Biochemist: The target is the flagellar protein FliT from Oceanobacillus: MNRIIPIYQLTESMQQLLSQDIDSHNREEVINTFQKMMEERGELLDAIAPPYTKDEDKLGKAIVHMNQDIEQKIKFIFFALKNEMKQVQQQKKSTSSYSNPYKNMQSMDGMFLDQKK

The starting nanobody, numbered sequentially along its chain, is: QVQLVESGGGLVQPGGSLRLSCAASGFFFLLFNMNWVRQPPGKGLEWVSGISADGDSTTYADSVEGRFTIIRDNDKKMVYLQMTSLKTEDTAVYYCAKDKVMSLLGSKDPNRFESEGQGTQVTVSS

Modelled complex:
């Protein structure tokens, strides 16, 4: 029995979440879902203890590679968010139809991008 | 339980070199970014260097960039800090630290790290 399989499967789901078309319409929902998945992955990992088998180490290494892909995708999402904020600030305030996709940025600050923590 | 055991410190002259080691156990080492932090005499913790879980991304505080190199060995569950061109300002207790959560991106805030070891003293003096 490989205890890392649930963590691997959750990581695959995180990749799938970030592989969809992401824009200002769905960005907040995607970020919120991703944050919940990150928390769940941490809880699953906390429930297992060393020693780890060779098969478990192999899946761990696969997760590290998947994390690289996830990290690149998240960086692009936050880059797009920053650029959108600059454009909104340069324009006169208008009746914007929706939303504050940035509400969760401060709660995610220390987990995804290191700007001051 | 997370255990981080630092070693390799000592007394060295300015311009000298040391290599610090950190033996990690009690957690799934390869999934976590790892860091070195230090505490100079009479001061709080300051972040020194970080390395991503896969070892491919490294970061350094401005004060040590170009002089220090962080390395990890995921098979041996070890983190190293190769220090060269040491200055008196580098005098501190050095601690190995893991991120408190499985992090995709590193953090430079020492309060985001778990440091469980006694540290290793580095003293740079004539």
């Amino acid at each position: 029995m490989n205890r890392i399989i649930p963590i691997y499967q959750l990581t695959e789901s995180m990749q799938q979440l970030l592989s969809q078309d992401i824009d200002s319409h769905n960005r907040e929902e995607v970020i919120n879902t991703f944050q919940k998945m990150m928390e769940e992955r941490g809880e699953l990992l906390d429930a297992i203890a060393p020693p780890y088998t060779k098969d478990e180490d192999k899946l761990g290494k696969a997760i590290v590679h998947m994390n690289q892909d996830i990290e690149q995708k998240i960086k692009f999402i936050f880059f797009a968010l920053k650029n959108e904020m600059k454009q909104v600030q340069q324009q006169k305030k208008s009746t914007s139809s929706y939303s504050n996709p940035y509400k969760n940025m401060q709660s995610m600050d220390g987990m995804f991008l290191d700007q001051k923590k | 339980q997370v255990q981080l055991v630092e070693s390799g410190g000592g007394l060295v002259q300015p311009g000298g070199s040391l290599r610090l080691s950190c033996a990690a156990s009690g957690f799934f080492f390869l999934l976590f970014n790892m860091n070195w932090v230090r505490q100079p005499p009479g001061k709080g913790l300051e972040w020194v260097s970080g390395i991503s879980a896969d070892g491919d991304s490294t970061t350094y505080a401005d004060s040590v960039e170009g002089r220090f190199t962080i390395i990890r060995d995921n098979d041996k569950k070890m983190v190293y800090l190769q220090m060269t061109s040491l200055k008196t300002e580098d005098t501190a207790v050095y601690y190995c630290a893991k991120d408190k959560v499985m992090s995709l991106l590193g953090s430079k805030d020492p309060n985001r790290f778990e440091s469980e070891g006694q540290g290793t003293q580095v003293t740079v003096s004539s």

All structures and binding outcomes here are computed predictions, not measurements.

What happens when the binder takes Leu30 to Val and Phe32 to Tyr in CDR1, with Ser107 to Phe in CDR3?

Structural biologist: The combination is computed to be unfavorable. Neither this variant nor the start is placed reliably on FliT, so contacts cannot explain the result, and no single swap can be blamed. The starting sequence remains the working design.

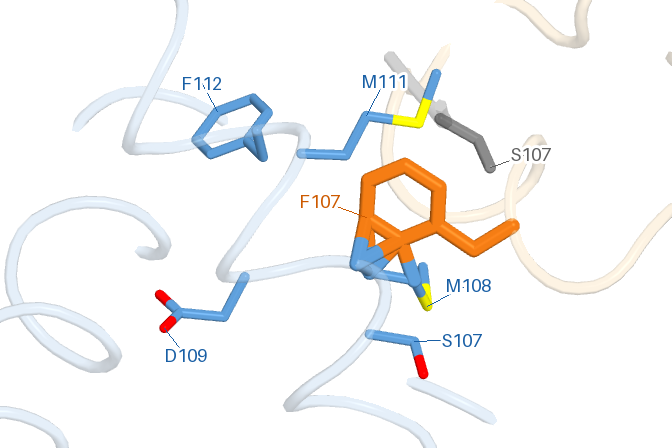
Ser107 to Phe near target Asp109, Met111 and Phe112, with the old binder overlaid on the new pose, the old side chain gray, the new one orange and target residues blue. Only one of the repeated predictions is pictured each time, with dashes for its possible hydrogen bonds; the text counts only contacts that most of the models share.

Biochemist: What about Asp54 to Ser, in the binder's CDR2?

Structural biologist: That swap is computed to be favorable, and it enters the working design. The binder now has a credible pose, with its Ser54 resting against Gln68 on a target helix. Target Glu71 is nearby, so exchanging a negative charge for a small hydroxyl side chain may relieve repulsion.

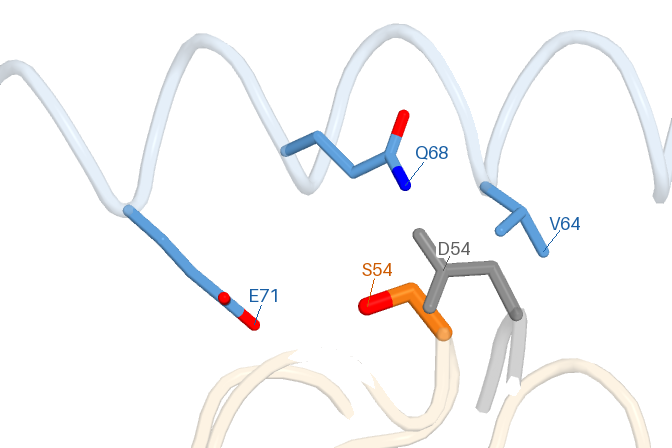
Asp54 to Ser beside target Val64, Gln68 and Glu71.

Biochemist: And Met102 to Tyr, in CDR3?

Structural biologist: It is computed to be neutral, so methionine stays. Binder Met102 lies against target Arg41, whereas tyrosine lies against target Glu39, and binder Leu31 loses touch with target Gly60. The ring seems to trade one contact for another without a net benefit.

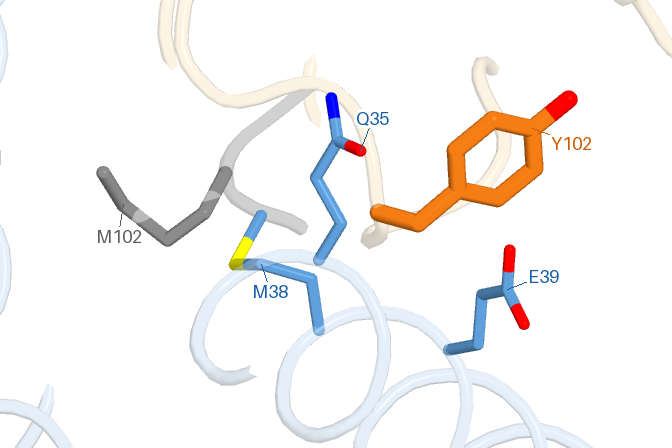
Met102 to Tyr near target Gln35, Met38 and Glu39, with the old binder overlaid on the new pose.

Biochemist: How does Leu31 to Phe fare in CDR1?

Structural biologist: This variant is computed to be unfavorable and is dropped. Binder Leu31 nestles among target Leu45, Gly60 and Ile63, but with phenylalanine the binder's placement becomes uncertain. Both side chains are hydrophobic, which suggests that the larger, rigid ring has an unsuitable shape for this patch.

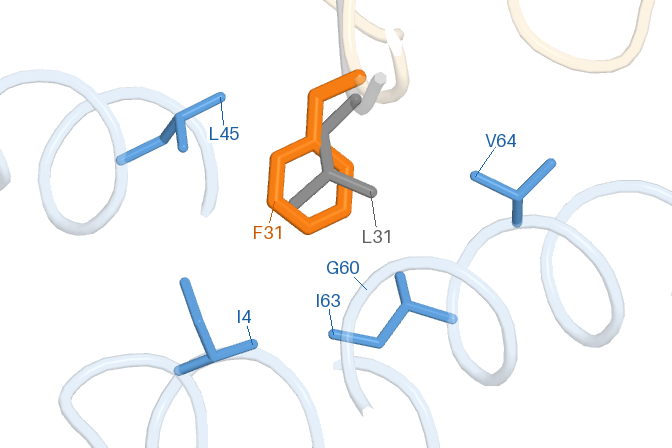
Leu31 to Phe among target Ile4, Leu45, Gly60, Ile63 and Val64.

Biochemist: What does Ser54 to Tyr do?

Structural biologist: It is computed to be unfavorable, and serine is kept. The pose that sets binder Ser54 against target Gln68 gives way to no dependable arrangement. Tyrosine also carries a hydroxyl, but on a ring that is probably too bulky so close to the helix.

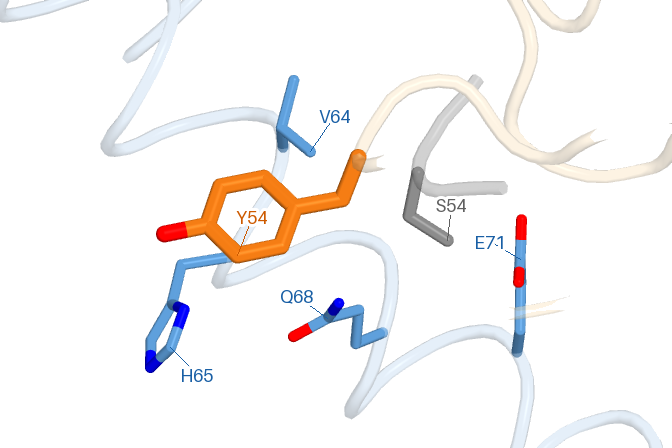
Ser54 to Tyr beside target Val64, His65, Gln68 and Glu71.

Biochemist: Suppose the swap is Met102 to His?

Structural biologist: Histidine is computed to be favorable and joins the working design. Where the binder's methionine leans on target Arg41, His102 leans on target Leu45. Its compact ring may fit this stretch of helix better, offering a flat face to the leucine and polar edges to its surroundings.

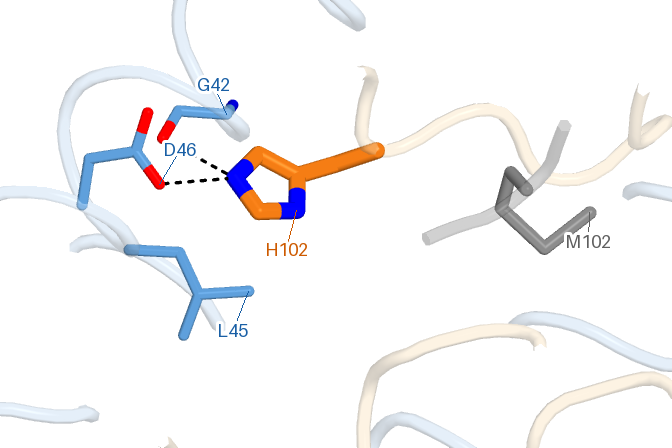
Met102 to His near target Gly42, Leu45 and Asp46, with the old binder overlaid on the new pose.

Biochemist: Further along CDR3, what about Lys108 to Pro?

Structural biologist: The change is computed to be unfavorable, so lysine remains. Binder Lys108 makes a backbone hydrogen bond to target Asp109 and touches target Met111, while proline holds no lasting contact. Proline lacks an amide hydrogen and restricts the backbone, and either could disturb this part of the loop.

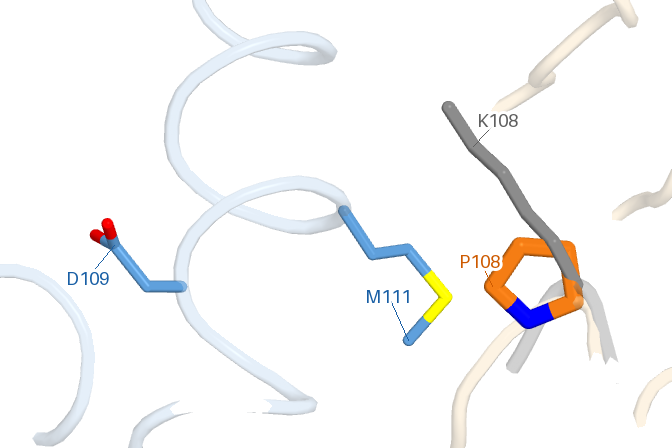
Lys108 to Pro with target Asp109 and Met111.

Biochemist: And Asp56 to Gly, in CDR2?

Structural biologist: Glycine is computed to be unfavorable and is not carried forward. Binder Asp56 hydrogen-bonds to target Gln68, and glycine has no side chain to do so. Elsewhere, binder Leu104 gains target Phe34, while binder Thr59 loses target Gln115. The missing bond or a floppier loop could account for the setback.

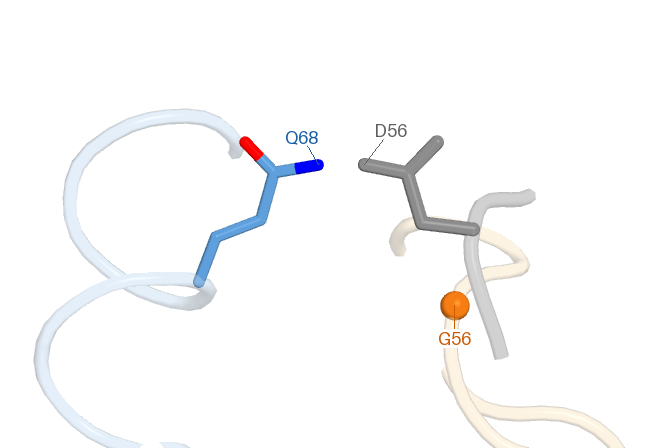
Asp56 to Gly beside target Gln68.

Biochemist: What comes of Thr58 to Ser, at the end of that loop?

Structural biologist: The effect is computed to be neutral, and threonine stays. Binder Thr58 has a backbone hydrogen bond to target Gln115, whereas serine has no persistent partner. That link to a target loop apparently contributes little.

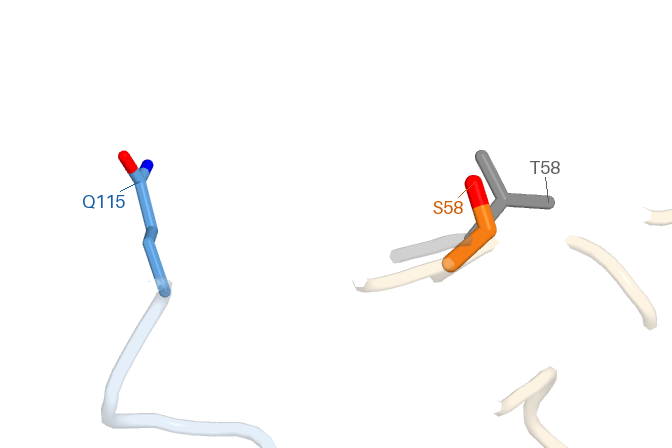
Thr58 to Ser beside target Gln115.

Biochemist: How about Asn33 to Ile, at the edge of CDR1?

Structural biologist: This too is computed to be neutral, leaving the working design unchanged. Binder Asn33 sits against target Phe112. Isoleucine might seem a natural partner for an aromatic ring, yet it keeps no regular contact with FliT, so this interaction looks dispensable.

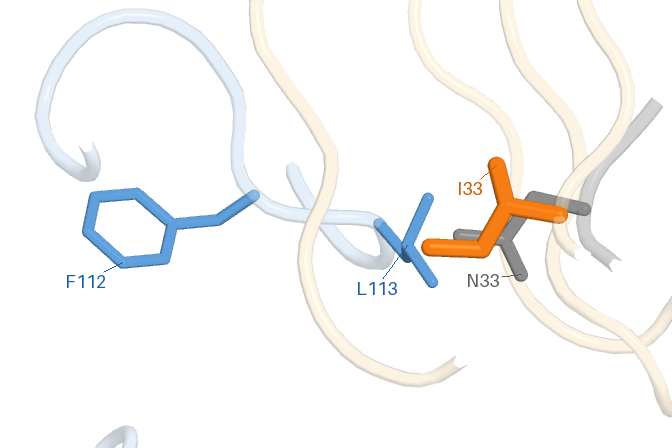
Asn33 to Ile near target Phe112 and Leu113.

Biochemist: What is the prediction for Ser54 to Lys?

Structural biologist: Lysine is computed to be unfavorable, so binder Ser54 stays. Serine touches target Gln68, while lysine touches and hydrogen-bonds to it and also reaches target Val64. However, the pose moves, bringing binder Lys108 against target Asp114 and binder Glu114 close to target Asp46. That pairing of negative charges, or the displacement itself, may outweigh the local gains.

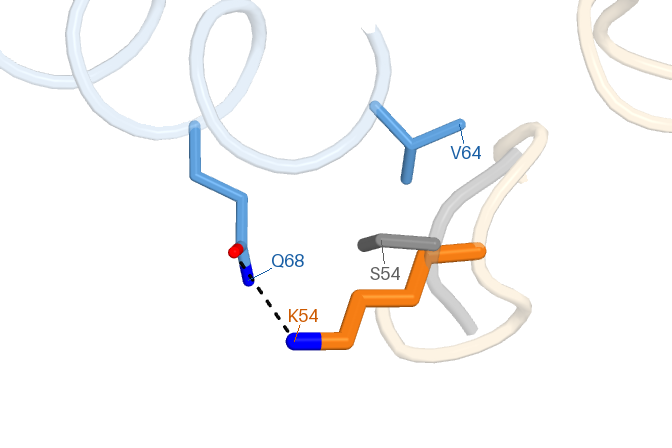
Ser54 to Lys with target Val64 and Gln68.

Biochemist: What if Ser57 to Thr in CDR2 comes with Leu105 to Phe and Phe113 to Leu in CDR3?

Structural biologist: Together they are computed to be favorable, and all three enter the working design. Beforehand, binder Ser57 touches target Phe112 and hydrogen-bonds to target Gln115. Binder Leu105 contacts target Ile74, Met108 and Leu113, and its backbone pairs with that of target Met111 and Phe112.

Afterward, binder Thr57 hydrogen-bonds to target Glu71 and Lys75, and binder Phe105 lies across target Glu71, Ile74 and Lys75. Binder position 113 has no stable contact either way. The binder's Ser54 gains a hydrogen bond to target Glu71, and its Asp56 and Leu104 settle against target Gln68 and Ile74, respectively. Its Leu31, Thr59 and Leu104 part from target Gly60, Gln115 and Asn67, in that order.

Moving the grip from FliT's tail toward the helix plausibly helps, but no swap can be credited alone.

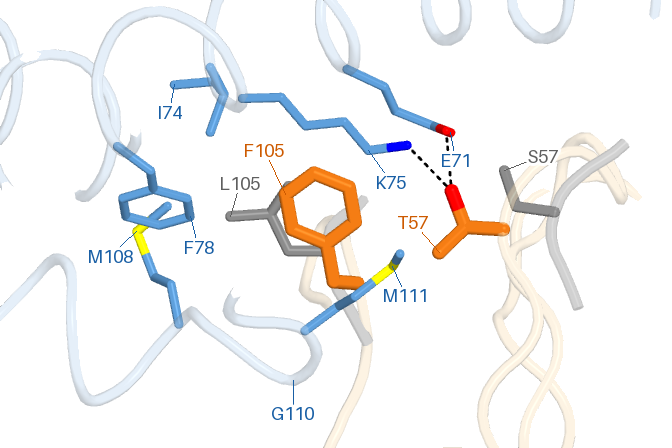
Leu105 to Phe and Ser57 to Thr with target Glu71, Ile74, Lys75, Met108 and Met111.

Biochemist: How does His102 to Asn compare?

Structural biologist: It is computed to be strongly unfavorable, and histidine is retained. In the working design, binder His102 hydrogen-bonds to target Arg41 and fits against Arg41, Gly42 and Leu45. Asparagine only grazes target Met38, Arg41 and Gly42.

Binder Lys98 gains a salt bridge to target Asp46, and binder Leu104 regains target Asn67. But binder Ser54 and Thr57 lose their bonds to target Glu71, and binder Asp56 stops pressing on target Gln68. The smaller amide probably cannot fill the ring's space, with effects reaching CDR2.

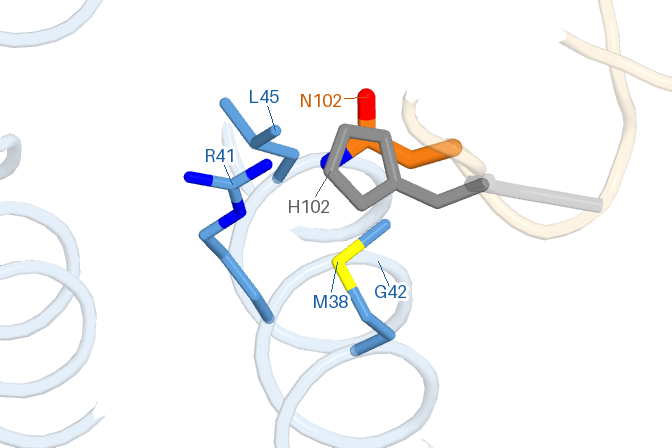
His102 to Asn among target Met38, Arg41, Gly42 and Leu45.

Biochemist: And Ala53 to Thr, in CDR2?

Structural biologist: Threonine is computed to be favorable and becomes part of the working design. Binder Ala53 has no consistent contact, whereas Thr53 hydrogen-bonds to target Asn67. The added hydroxyl likely extends the row of polar contacts along this helix without much extra bulk.

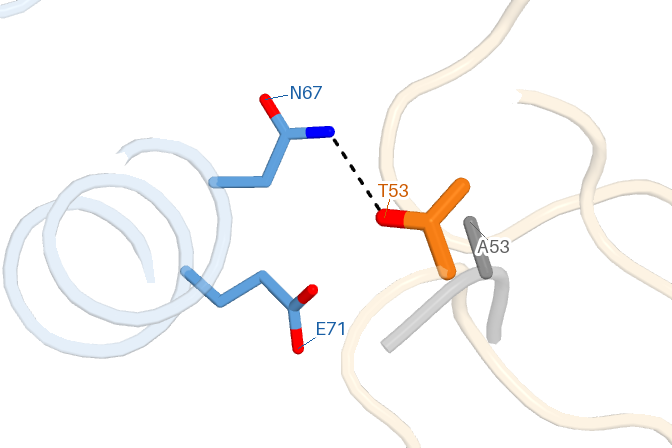
Ala53 to Thr beside target Asn67 and Glu71.

Biochemist: What happens with Asp56 to Ser?

Structural biologist: That variant is computed to be neutral, so aspartate stays. Binder Asp56 both touches and hydrogen-bonds to target Gln68. Serine still touches it but bonds to target Glu71 instead. Taken with the glycine result, this suggests that a hydrogen-bonding side chain matters more here than a negative charge.

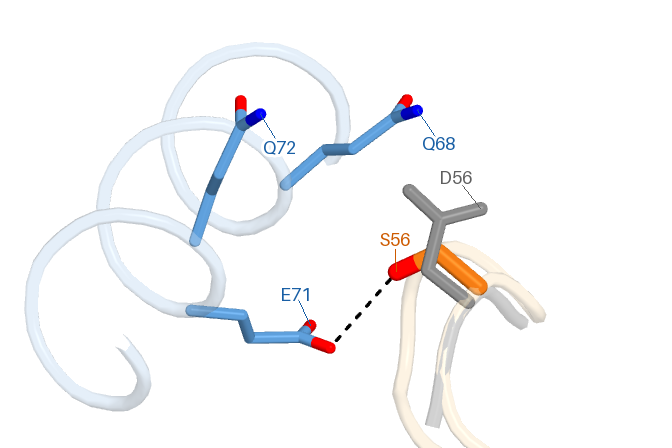
Asp56 to Ser near target Gln68, Glu71 and Gln72.

Biochemist: What about Ser54 to Arg?

Structural biologist: Arginine is computed to be highly unfavorable, and serine remains. Binder Ser54 meets target Gln68 and hydrogen-bonds to target Glu71, while arginine lies along target Val64 and Gln68 without that bond. Binder Ser52 and Thr53 lose their respective bonds to target Glu71 and Asn67, and binder Phe28 leaves target Glu56.

Binder His102 gains packing and a hydrogen bond with target Arg41, and binder Leu104 meets target Asn67, but these do not appear to compensate. As with tyrosine and lysine, size is the likely problem.

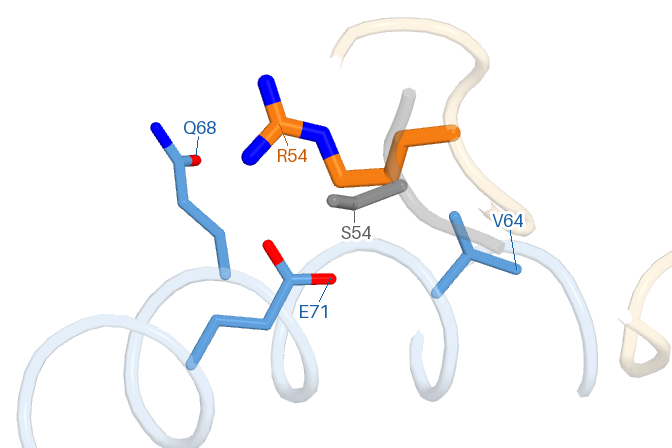
Ser54 to Arg with target Val64, Gln68 and Glu71.

Biochemist: And Ser103 to Thr, in CDR3?

Structural biologist: The swap is computed to be neutral and is not adopted. Binder Ser103 only brushes target Met38 and Gly110, and threonine skims those and target Met111. With such light contact, an extra methyl group seems to matter little.

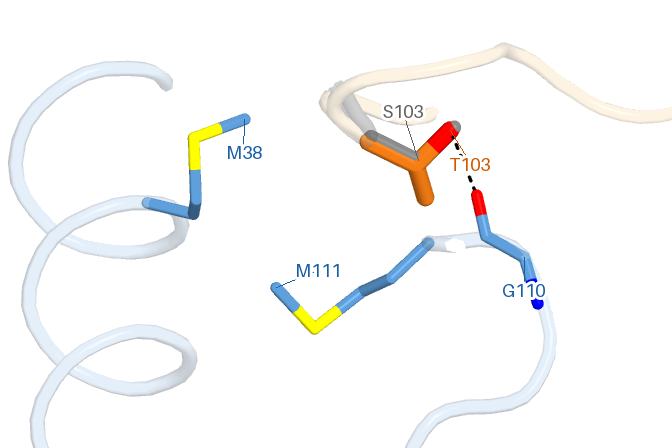
Ser103 to Thr near target Met38, Gly110 and Met111.

Biochemist: Which design comes out best overall?

Structural biologist: The one carrying Ala53 to Thr, Asp54 to Ser, Ser57 to Thr, Met102 to His, Leu105 to Phe and Phe113 to Leu. It is computed to be far more favorable than the start, with a confidently predicted interface.

Its sequence is: QVQLVESGGGLVQPGGSLRLSCAASGFFFLLFNMNWVRQPPGKGLEWVSGISTSGDTTTYADSVEGRFTIIRDNDKKMVYLQMTSLKTEDTAVYYCAKDKVHSLFGSKDPNRLESEGQGTQVTVSS

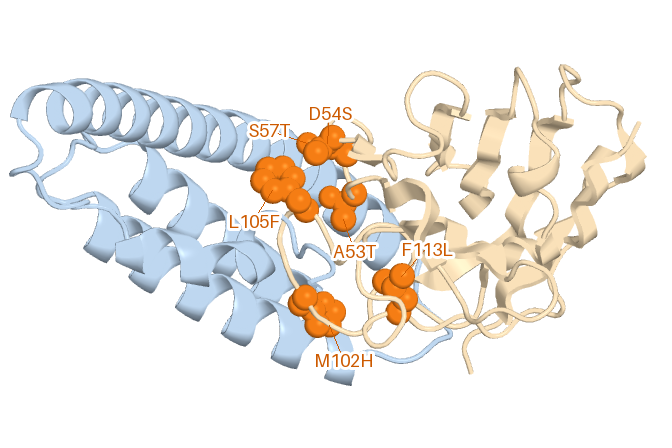
The whole final complex, with FliT pale blue, the binder pale orange and the side chains that differ from the start as orange spheres.

Biochemist: So what does this target want from a binder?

Structural biologist: The predictions favor short hydrogen-bonding side chains in CDR2. Binder Ser52, Thr53, Ser54, Asp56 and Thr57 follow the helical face formed by target Asn67, Gln68, Glu71 and Lys75. In the framework, binder Asp75 adds a salt bridge to target Lys61.

They also favor hydrophobic packing beside that polar row. Binder Phe28, Leu30, Leu31 and Phe32 cover a patch including target Leu45, Gly60, Ile63 and Val64. Binder Leu104 and Phe105 share target Ile74, with the leucine also reaching target Phe34 and Ile70. At binder position 102, histidine is the best of the residues tried, resting on target Gly42 and Leu45 and hydrogen-bonding to target Asp46.

In the binder, the predictions disfavor bulk or charge at 54, phenylalanine at 31, glycine at 56, asparagine at 102 and proline at 108.